Editing a helical minibinder against an ARF-like 2-binding protein

The starting design is an 80-residue minibinder that lays two helices against an ARF-like 2-binding protein from Campylobacterales, shown here as what may be a single domain. All structures and binding effects below are predictions from a model, not laboratory findings.

Target: MSEQLITEEFLDTYEGEVLFLSQDLEELVEEIQEGDFTQESLELLNQKILDVSDVFLSSRYTQHVSPIFKEFADMLALMKCEDFKKLDDALEYLCEIVSDINTYINQYFVERSFTDVYLFQDSLKNSIDFLQRSYTCELDGKSEDDGSMVLFLND

Starting design: NEEKEEMARRLRRRMDEIIEEYIEALRRKRQARRRLKNNDDDDDEEVEELIFLIFILRIEKELLKIEYRKVKQKLQELLQ

Predicted starting complex, target first:
Amino acid sequence: MSEQLITEEFLDTYEGEVLFLSQDLEELVEEIQEGDFTQESLELLNQKILDVSDVFLSSRYTQHVSPIFKEFADMLALMKCEDFKKLDDALEYLCEIVSDINTYINQYFVERSFTDVYLFQDSLKNSIDFLQRSYTCELDGKSEDDGSMVLFLND
Amino acid sequence: NEEKEEMARRLRRRMDEIIEEYIEALRRKRQARRRLKNNDDDDDEEVEELIFLIFILRIEKELLKIEYRKVKQKLQELLQ
């Protein structure tokens, strides 16, 4: 009973902030998909993901999912928007991950359709890792077949 | 008490209104960006007006977040 009340208080406290973040993330994804992707867009996205991380860090019941968002933000900080001009698949994955994060925070804080904050942790981690590999592999390896790309596509 | 409860309802209503205003500001900003993208480079006056509108809407969004946080703090203090 008291843990359920504390959890509801936390969700109530941050619902408005999550609504702001969700709207901002949606706008950024739309801008990127319309071709308005700049280094400023990437920096704003990084900041919004850090803000998501901070929301989850604010409660001892949710703080352990915060590192996944921090990891994603740290990855974004190392990326350059001009690299994505050659990387259509990686850009699409980036937008999908952000949209999945947006769905997750709305479902947890606004719709409250699940209570297990870890429900999508592994799926999100796998998506972030895949984006990182796609980004680094496509930048480095397109001039010659490196074995990892061939192995991924072949027997 | 009834006065405390009525003030709390007013503050909650204002918080909801601010969120609606934030969503509308985003819609207007999106519309302005699309008009700017669709504009020929030769229409300098409209381009300048759209750039200024986008800038003002960005400021409005930040001010709305600040007001929301102030109203929420007032509500928390009232109910404390």
């Amino acid at each position: 009973m008291s843990e359920q009340l504390i959890t509801e208080e936390f969700l109530d406290t941050y619902e408005g902030e999550v609504l702001f973040l969700s709207q901002d993330l949606e706008e950024l994804v739309e801008e990127i998909q319309e071709g308005d992707f700049t280094q400023e867009s990437l920096e704003l996205l990084n900041q919004k993901i850090l803000d998501v991380s901070d929301v989850f860090l604010s409660s001892r019941y949710t703080q352990h999912v915060s590192p996944i968002f921090k990891e994603f933000a740290d990855m974004l900080a190392l990326m350059k928007c001009e690299d994505f001009k050659k990387l259509d698949d990686a850009l699409e994955y980036l937008c999908e991950i952000v949209s999945d994060i947006n769905t997750y925070i709305n479902q947890y804080f606004v719709e409250r359709s699940f209570t297990d904050v870890y429900l999508f942790q592994d799926s999100l981690k796998n998506s972030i890792d895949f984006l990182q590999r796609s980004y680094t592999c496509e930048l480095d390896g397109k001039s010659e077949d490196d074995g990892s790309m061939v192995l991924f596509l072949n027997d | 008490n009834e006065e405390k409860e009525e003030m709390a309802r007013r503050l909650r209503r204002r918080m909801d209104e601010i969120i609606e205003e934030y969503i509308e500001a985003l819609r207007r900003k999106r519309q302005a960006r699309r008009r700017l993208k669709n504009n020929d480079d030769d229409d300098d006056e409209e381009v300048e007006e759209l750039i200024f509108l986008i800038f003002i809407l960005r400021i409005e969004k930040e001010l709305l977040k600040i007001e929301y946080r102030k109203v929420k703090q007032k509500l928390q203090e009232l109910l404390q």

The binder's Ile19 and Tyr22, in the first helix, and Lys65 and Tyr68, in the second, gather around target Phe20. Arginines and lysines along both helices meet a long acidic stretch of the target. Every edit is to the binder, and each mutant is compared with the parent sequence, the best design up to that point.

Q: What happens with I23M and R33A in the first helix and Y68F in the second?

A: The mutant is predicted to bind far worse, and cannot be placed reliably. In the parent, Ile23 touches target Gln23, Tyr68 covers target Gly16 and Phe20, and Arg33 forms salt bridges with target Glu31, Glu34 and Asp36. Alanine cannot supply that charge, a plausible part of the loss.

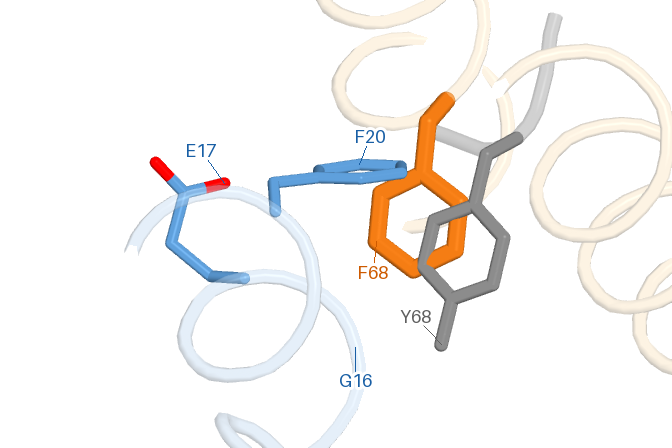
Y68F near target Gly16, Glu17 and Phe20, with the old side chain gray, the new one orange and target residues blue. Only one of the repeated predictions is pictured each time, with dashes for its possible hydrogen bonds; the description keeps to bonds found in a majority of the models.

Q: How do R30M, R33F and K65L fare?

A: They score below the parent. Hydrophobic side chains replace salt bridges to target Glu30, the Glu31 region and Asp24, and the binder docks differently. Met30 now meets target Asp12 and Thr13, Phe33 meets target Leu5, Glu8 and Glu9, and Leu65 meets target Val110. The charges may have helped fix the original position.

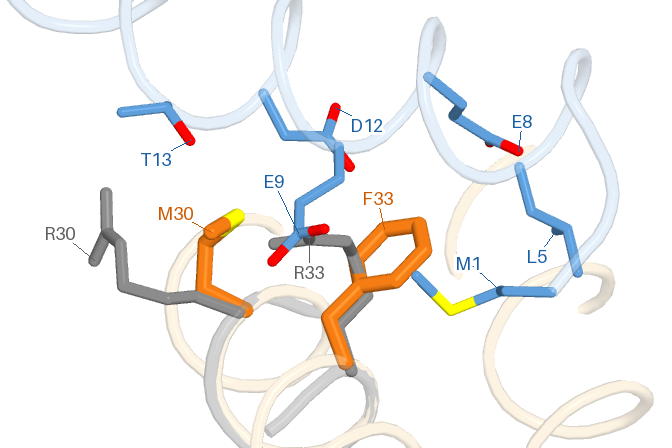
R33F and R30M with target Leu5, Glu8, Glu9, Asp12 and Thr13, the old binder overlaid on the new pose.

Q: What about L26H, K29Q, R33A and R58V?

A: This is expected to be a much weaker binder. His26 gains a hydrogen bond to target Gln23 but lacks the leucine's contact with target Glu27. Gln29 only grazes that glutamate, while Ala33 and Val58 lose hold of the target. The new bond apparently cannot repay the missing salt bridges.

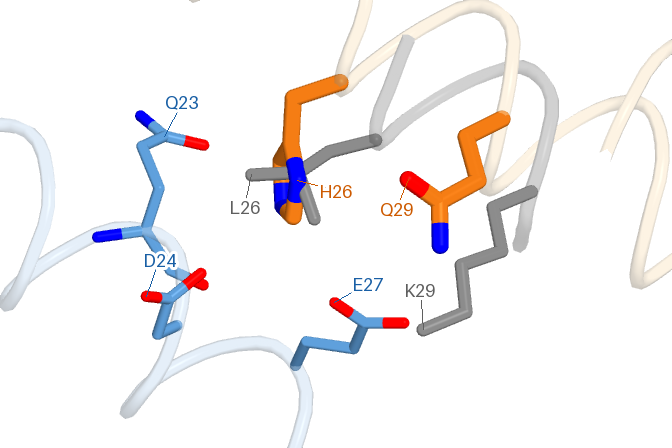
L26H and K29Q beside target Gln23, Asp24 and Glu27.

Q: Where do Y22L, R58K and R69M leave the design?

A: Far below the parent. Leu22 still reaches target Phe20, but has no hydroxyl for the tyrosine's hydrogen bond to target Asp24. Lys58 rests against target Glu27 instead of pairing with target Glu40, and Met69 touches target Glu17 without a charge to offer. Packing seems a poor substitute for these polar links.

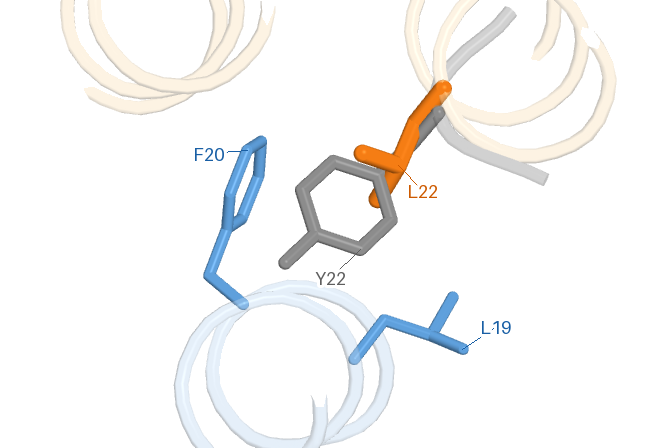
Y22L with target Leu19 and Phe20, the old binder overlaid on the new pose.

Q: What follows from L26E, K37V, K61E and R69E?

A: Predicted binding is far worse, with no dependable placement. The glutamates arrive where the parent faces target Glu17, Asp24 and Glu27, so repulsion is likely. Val37 also replaces a lysine that hydrogen-bonds to the backbone of target Glu34.

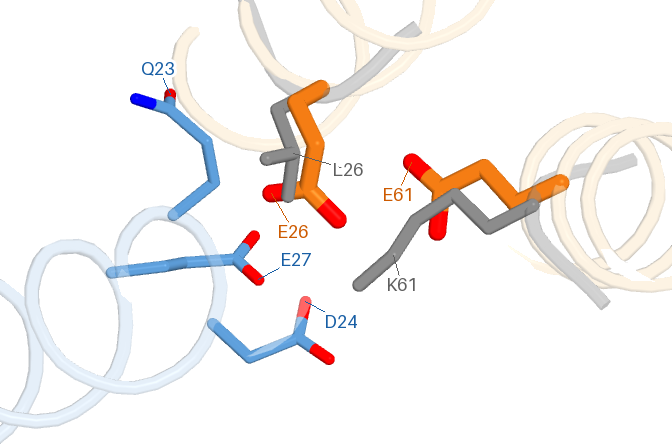
L26E and K61E overlaid on the earlier pose, near target Gln23, Asp24 and Glu27.

Q: How does the design respond to I19N, R30A, R34Y and R69Y?

A: It scores far below the parent, and its position becomes uncertain. Polar Asn19 probably suits target Leu19 and Phe20 less well than isoleucine does. The arginines pairing with target Glu30 and Glu17 are gone too, along with one that brushes target Glu34.

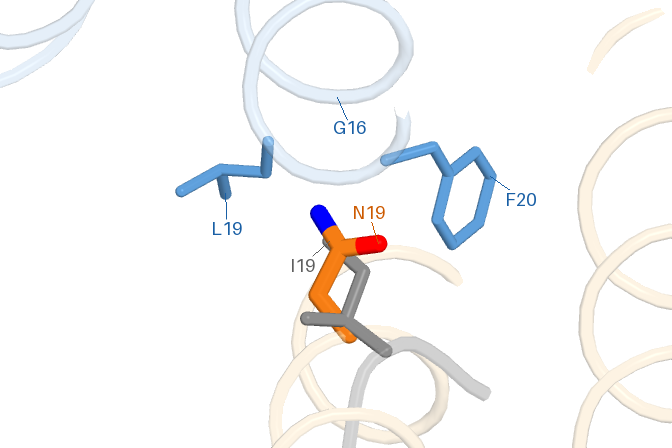
I19N beside target Gly16, Leu19 and Phe20.

Q: And Y22I, R33I, K65P and R69Y?

A: A much weaker binder is expected, and no trustworthy complex emerges. These edits remove polar partners of target Glu17, Asp24 and Glu31. Proline, lacking a backbone NH, may also distort the second helix.

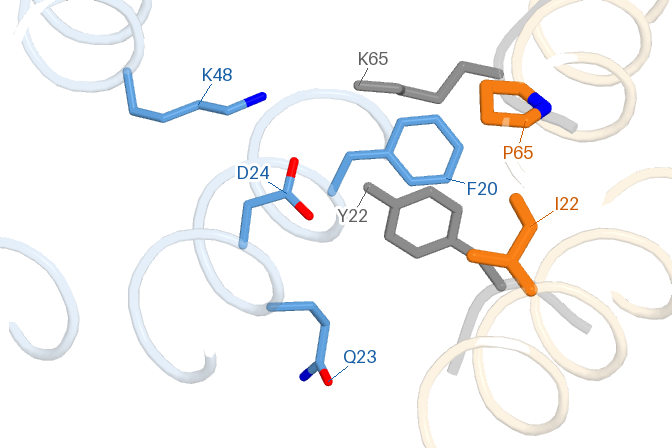
K65P and Y22I overlaid on the earlier pose, near target Phe20, Gln23, Asp24 and Lys48.

Q: What do K65R and Y68L do in the second helix?

A: The mutant is predicted to bind far worse. Both original residues touch target Phe20, and Lys65 pairs with target Asp24 while lying near target Lys48. Arginine keeps the charge but may fit that space badly. Without a reliable pose, the cause stays open.

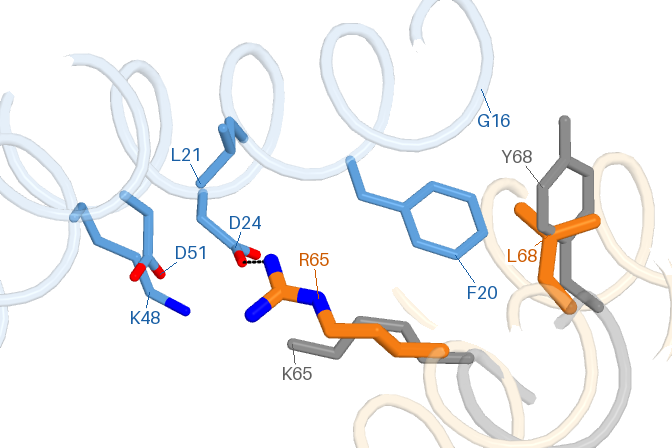
K65R and Y68L near target Gly16, Phe20, Asp24 and Lys48.

Q: What is the effect of R27D and K72Q?

A: The pair scores above the parent and is carried forward. Binder position 27, in the first helix, has no lasting target contact with either residue. Gln72, in the second, keeps the lysine's hydrogen bond to the backbone of target Thr13 but packs less against it. These contacts do not explain the gain.

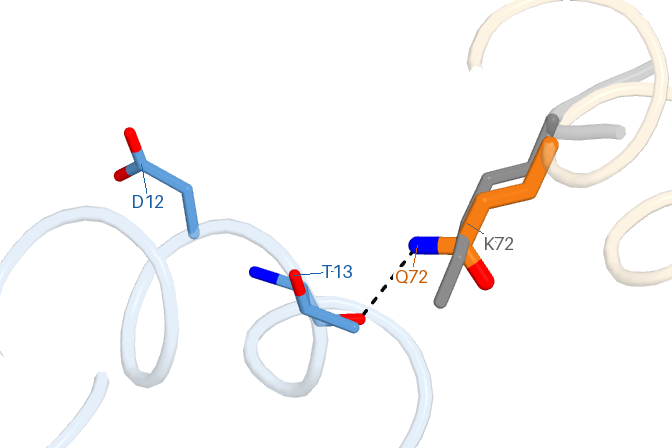
K72Q beside target Asp12 and Thr13.

Q: How do I18F, I23N, K65M and R69K compare?

A: They score far below the new parent, with no clear docking. Ile18 only skims target Phe20, and Ile23 rests on target Gln23. Lys69 keeps a charge for target Glu17, but Met65 cannot form the salt bridge to target Asp24, one possible cause among several.

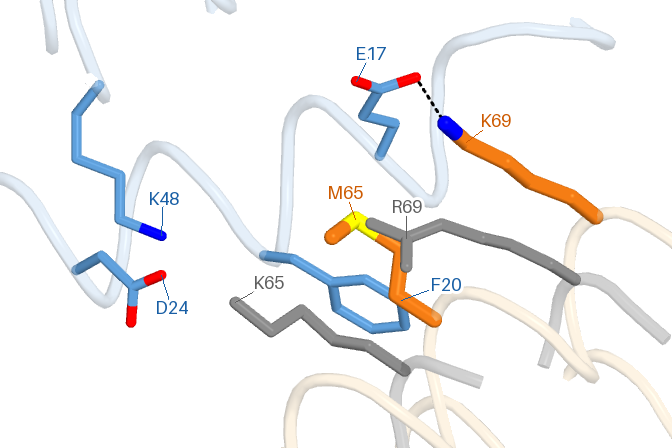
K65M and R69K near target Glu17, Phe20, Asp24 and Lys48.

Q: What comes of Y22R, L26Y, K37Y and Y68Q?

A: This mutant is expected to be a far weaker binder, and its placement is unresolved. Both tyrosines against target Phe20 are lost, as is the lysine that reaches target Glu34. Bulky Tyr26 may also crowd target Gln23 and Glu27.

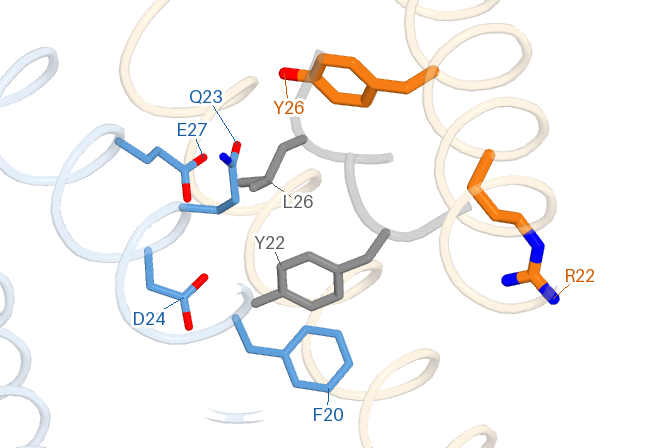
Y22R and L26Y overlaid on the earlier pose, near target Phe20, Gln23, Asp24 and Glu27.

Q: What about R33M, Y68L and R69K?

A: Binding is predicted to be much worse, again without a settled pose. Methionine is long like arginine but cannot pair with target Glu31. The other edits alter contacts with target Phe20 and Glu17, so their shares cannot be separated.

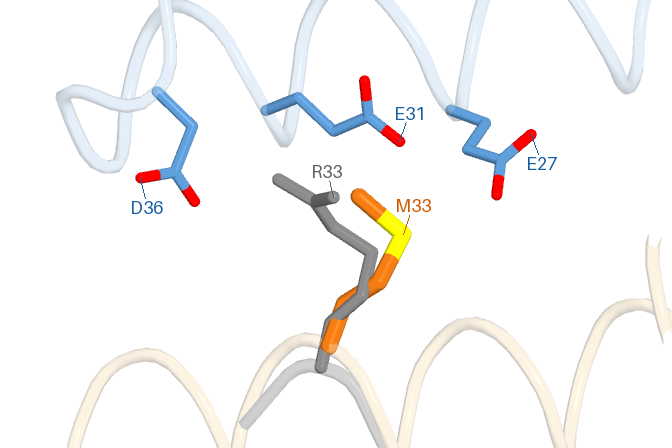
R33M overlaid on the earlier pose, near target Glu27, Glu31 and Asp36.

Q: How do I18V and K29N fare in the first helix?

A: The mutant scores below the parent. Val18 loses a marginal touch on target Phe20, and short, neutral Asn29 gives up the salt bridge to target Glu27, probably the greater cost. Binder Arg30 switches from target Glu30 to Gln23 and Glu26, and binder Tyr22 loses its bond to target Asp24.

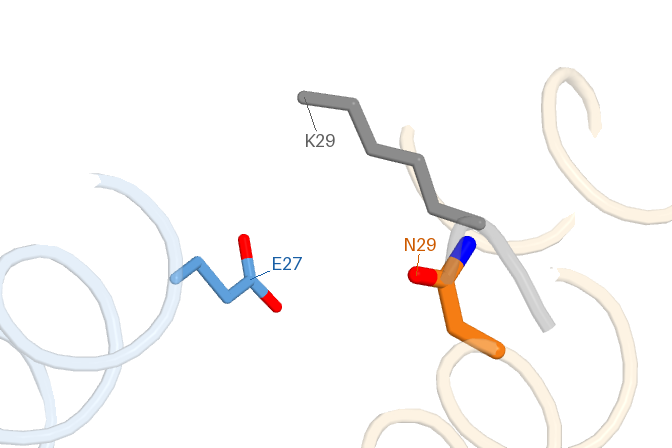
K29N beside target Glu27.

Q: What happens with I19F, L26S and K61R?

A: This mutant is predicted to bind better and becomes the parent. Phe19 offers a broader hydrophobic face to target Leu19 and Phe20, and Arg61 keeps the salt bridges to target Asp24 and Glu27. Small Ser26 touches target Gln23 but no longer Glu27. Binder Lys29 gains a salt bridge to target Glu31, and binder Gln72 a hydrogen bond to the backbone of target Asp12. No edit can be credited alone.

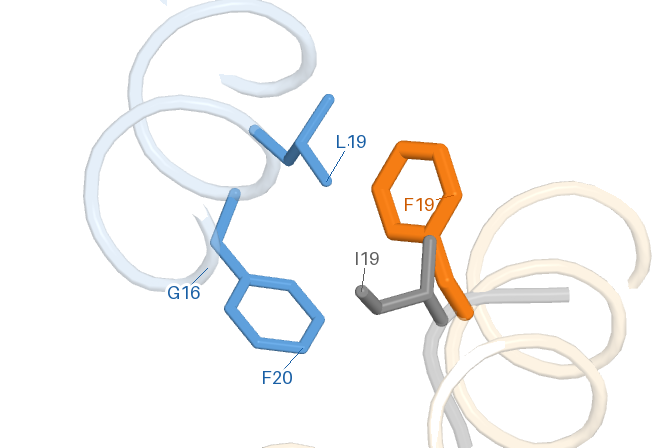
I19F beside target Gly16, Leu19 and Phe20.

Q: Where do Y22R, R61F and Q76I lead?

A: To a far weaker expected binder with no convincing pose. Tyr22 and Arg61 both engage target Asp24 in the parent, and Gln76 hydrogen-bonds to target Thr13. Phenylalanine and isoleucine cannot make such bonds, and arginine probably covers target Phe20 less well than tyrosine.

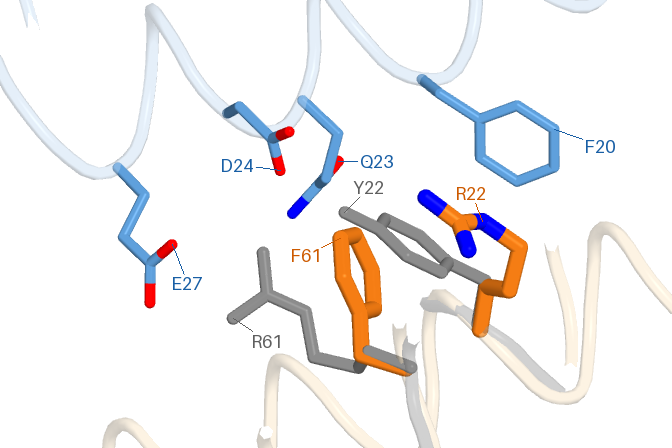
Y22R and R61F overlaid on the earlier pose, near target Phe20, Gln23, Asp24 and Glu27.

Q: How does the design take F19K, Y22N and R33E?

A: It scores far below the parent, and the binder shifts. Lys19 finds target Glu15 but leaves target Phe20, while Asn22 bonds to target Gln23 instead of Asp24. Glu33 loses touch with the acidic cluster, presumably repelled, and neighboring binder Lys29 and Arg34 lose salt bridges as well.

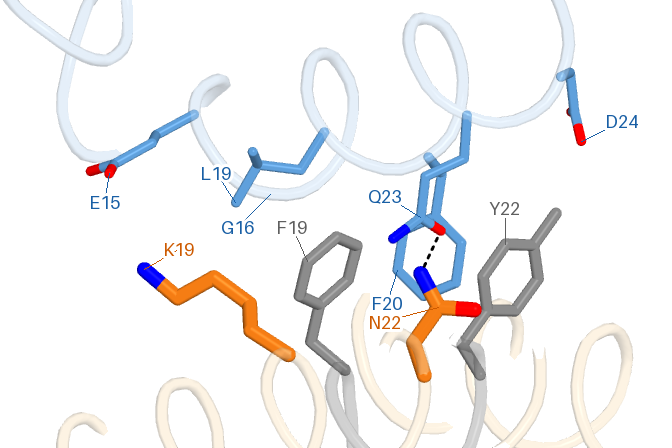
Y22N and F19K near target Glu15, Leu19, Phe20, Gln23 and Asp24.

Q: What do R30K and K65D do?

A: The mutant is predicted to bind far worse. Lys30 preserves the salt bridge to target Glu30. Asp65 still touches target Phe20, but now sets a negative charge beside target Asp24, turning attraction into likely repulsion.

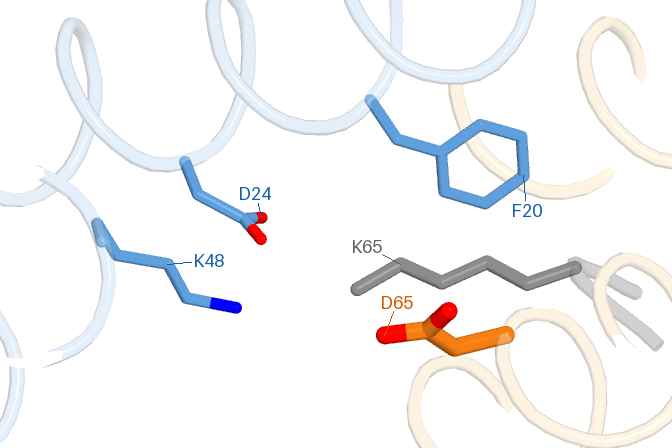
K65D near target Phe20, Asp24 and Lys48.

Q: What is the result of N1S, M7L, N38A and Y68S?

A: A stronger binder is expected, and these edits are kept. Binder positions 1, 7 and 38 stay clear of the target, though Leu7 and Ala38 may favor the first helix. Ser68 still touches target Phe20 but not Gly16, and binder Gln72 loses its bond to target Asp12. The contacts do not account for the gain, but they show that position 68 can do without a ring.

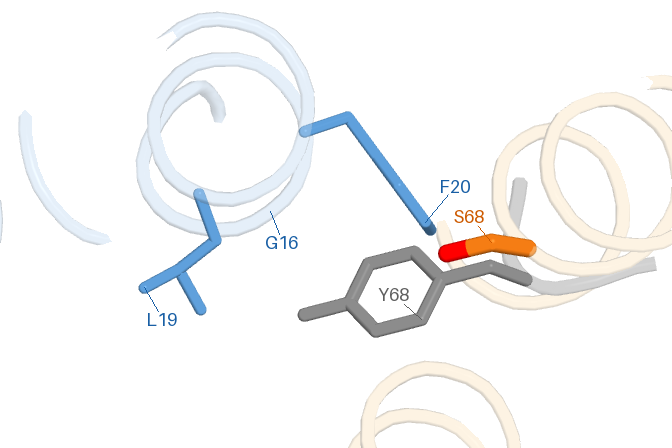
Y68S beside target Gly16, Leu19 and Phe20.

Q: And R10Q, R30K and F52A?

A: The mutant scores about level with the parent, which is retained. Binder positions 10 and 52 lie off the interface, and Lys30 again pairs with target Glu30. Since R30K is tolerated here, K65D probably caused the earlier drop.

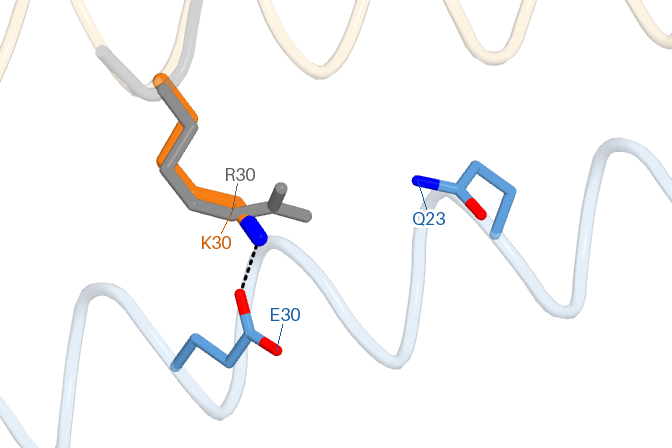
R30K near target Gln23 and Glu30.

The best design carries N1S, M7L, I19F, L26S, R27D, N38A, K61R, Y68S and K72Q. It has a confidently modelled interface and is predicted to bind far better than the start.

Final design: SEEKEELARRLRRRMDEIFEEYIEASDRKRQARRRLKANDDDDDEEVEELIFLIFILRIERELLKIESRKVQQKLQELLQ

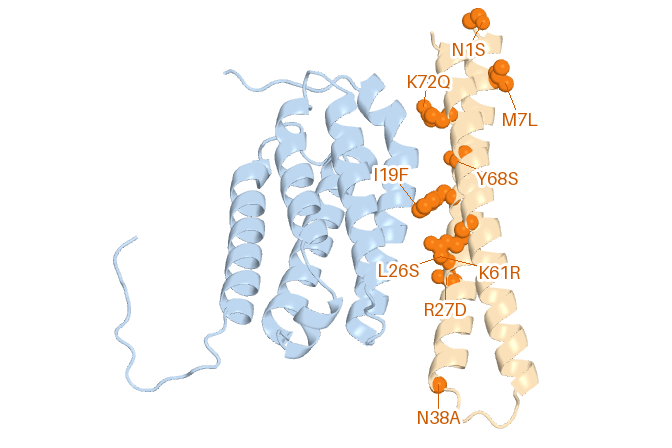
The final complex, with the target pale blue, the binder pale orange and side chains that differ from the start as orange spheres.

The predictions favor a compact hydrophobic contact surrounded by positive charge. Target Leu19 and Phe20 suit a hydrophobic residue at binder position 19, here phenylalanine. Binder Tyr22 combines packing on target Phe20 with a hydrogen bond to target Asp24, and binder Ile23 rests on target Gln23. Serine suffices at binder positions 26 and 68.

The target's acids favor long, basic side chains: binder Lys29 and Arg61 for target Glu27, binder Arg61 and Lys65 for target Asp24, and binder Arg69 for target Glu17. Binder position 30 takes arginine or lysine for target Glu30, while binder Arg33, Arg34 and Lys37 cover the stretch from there to target Asp36.

The predictions argue against acids facing these sites, hydrophobic replacements for the salt bridges, and polar residues at binder position 19. Every mutant that replaces binder Tyr22, Arg33, Lys65 or Arg69 scores below its parent, although always in company with other edits.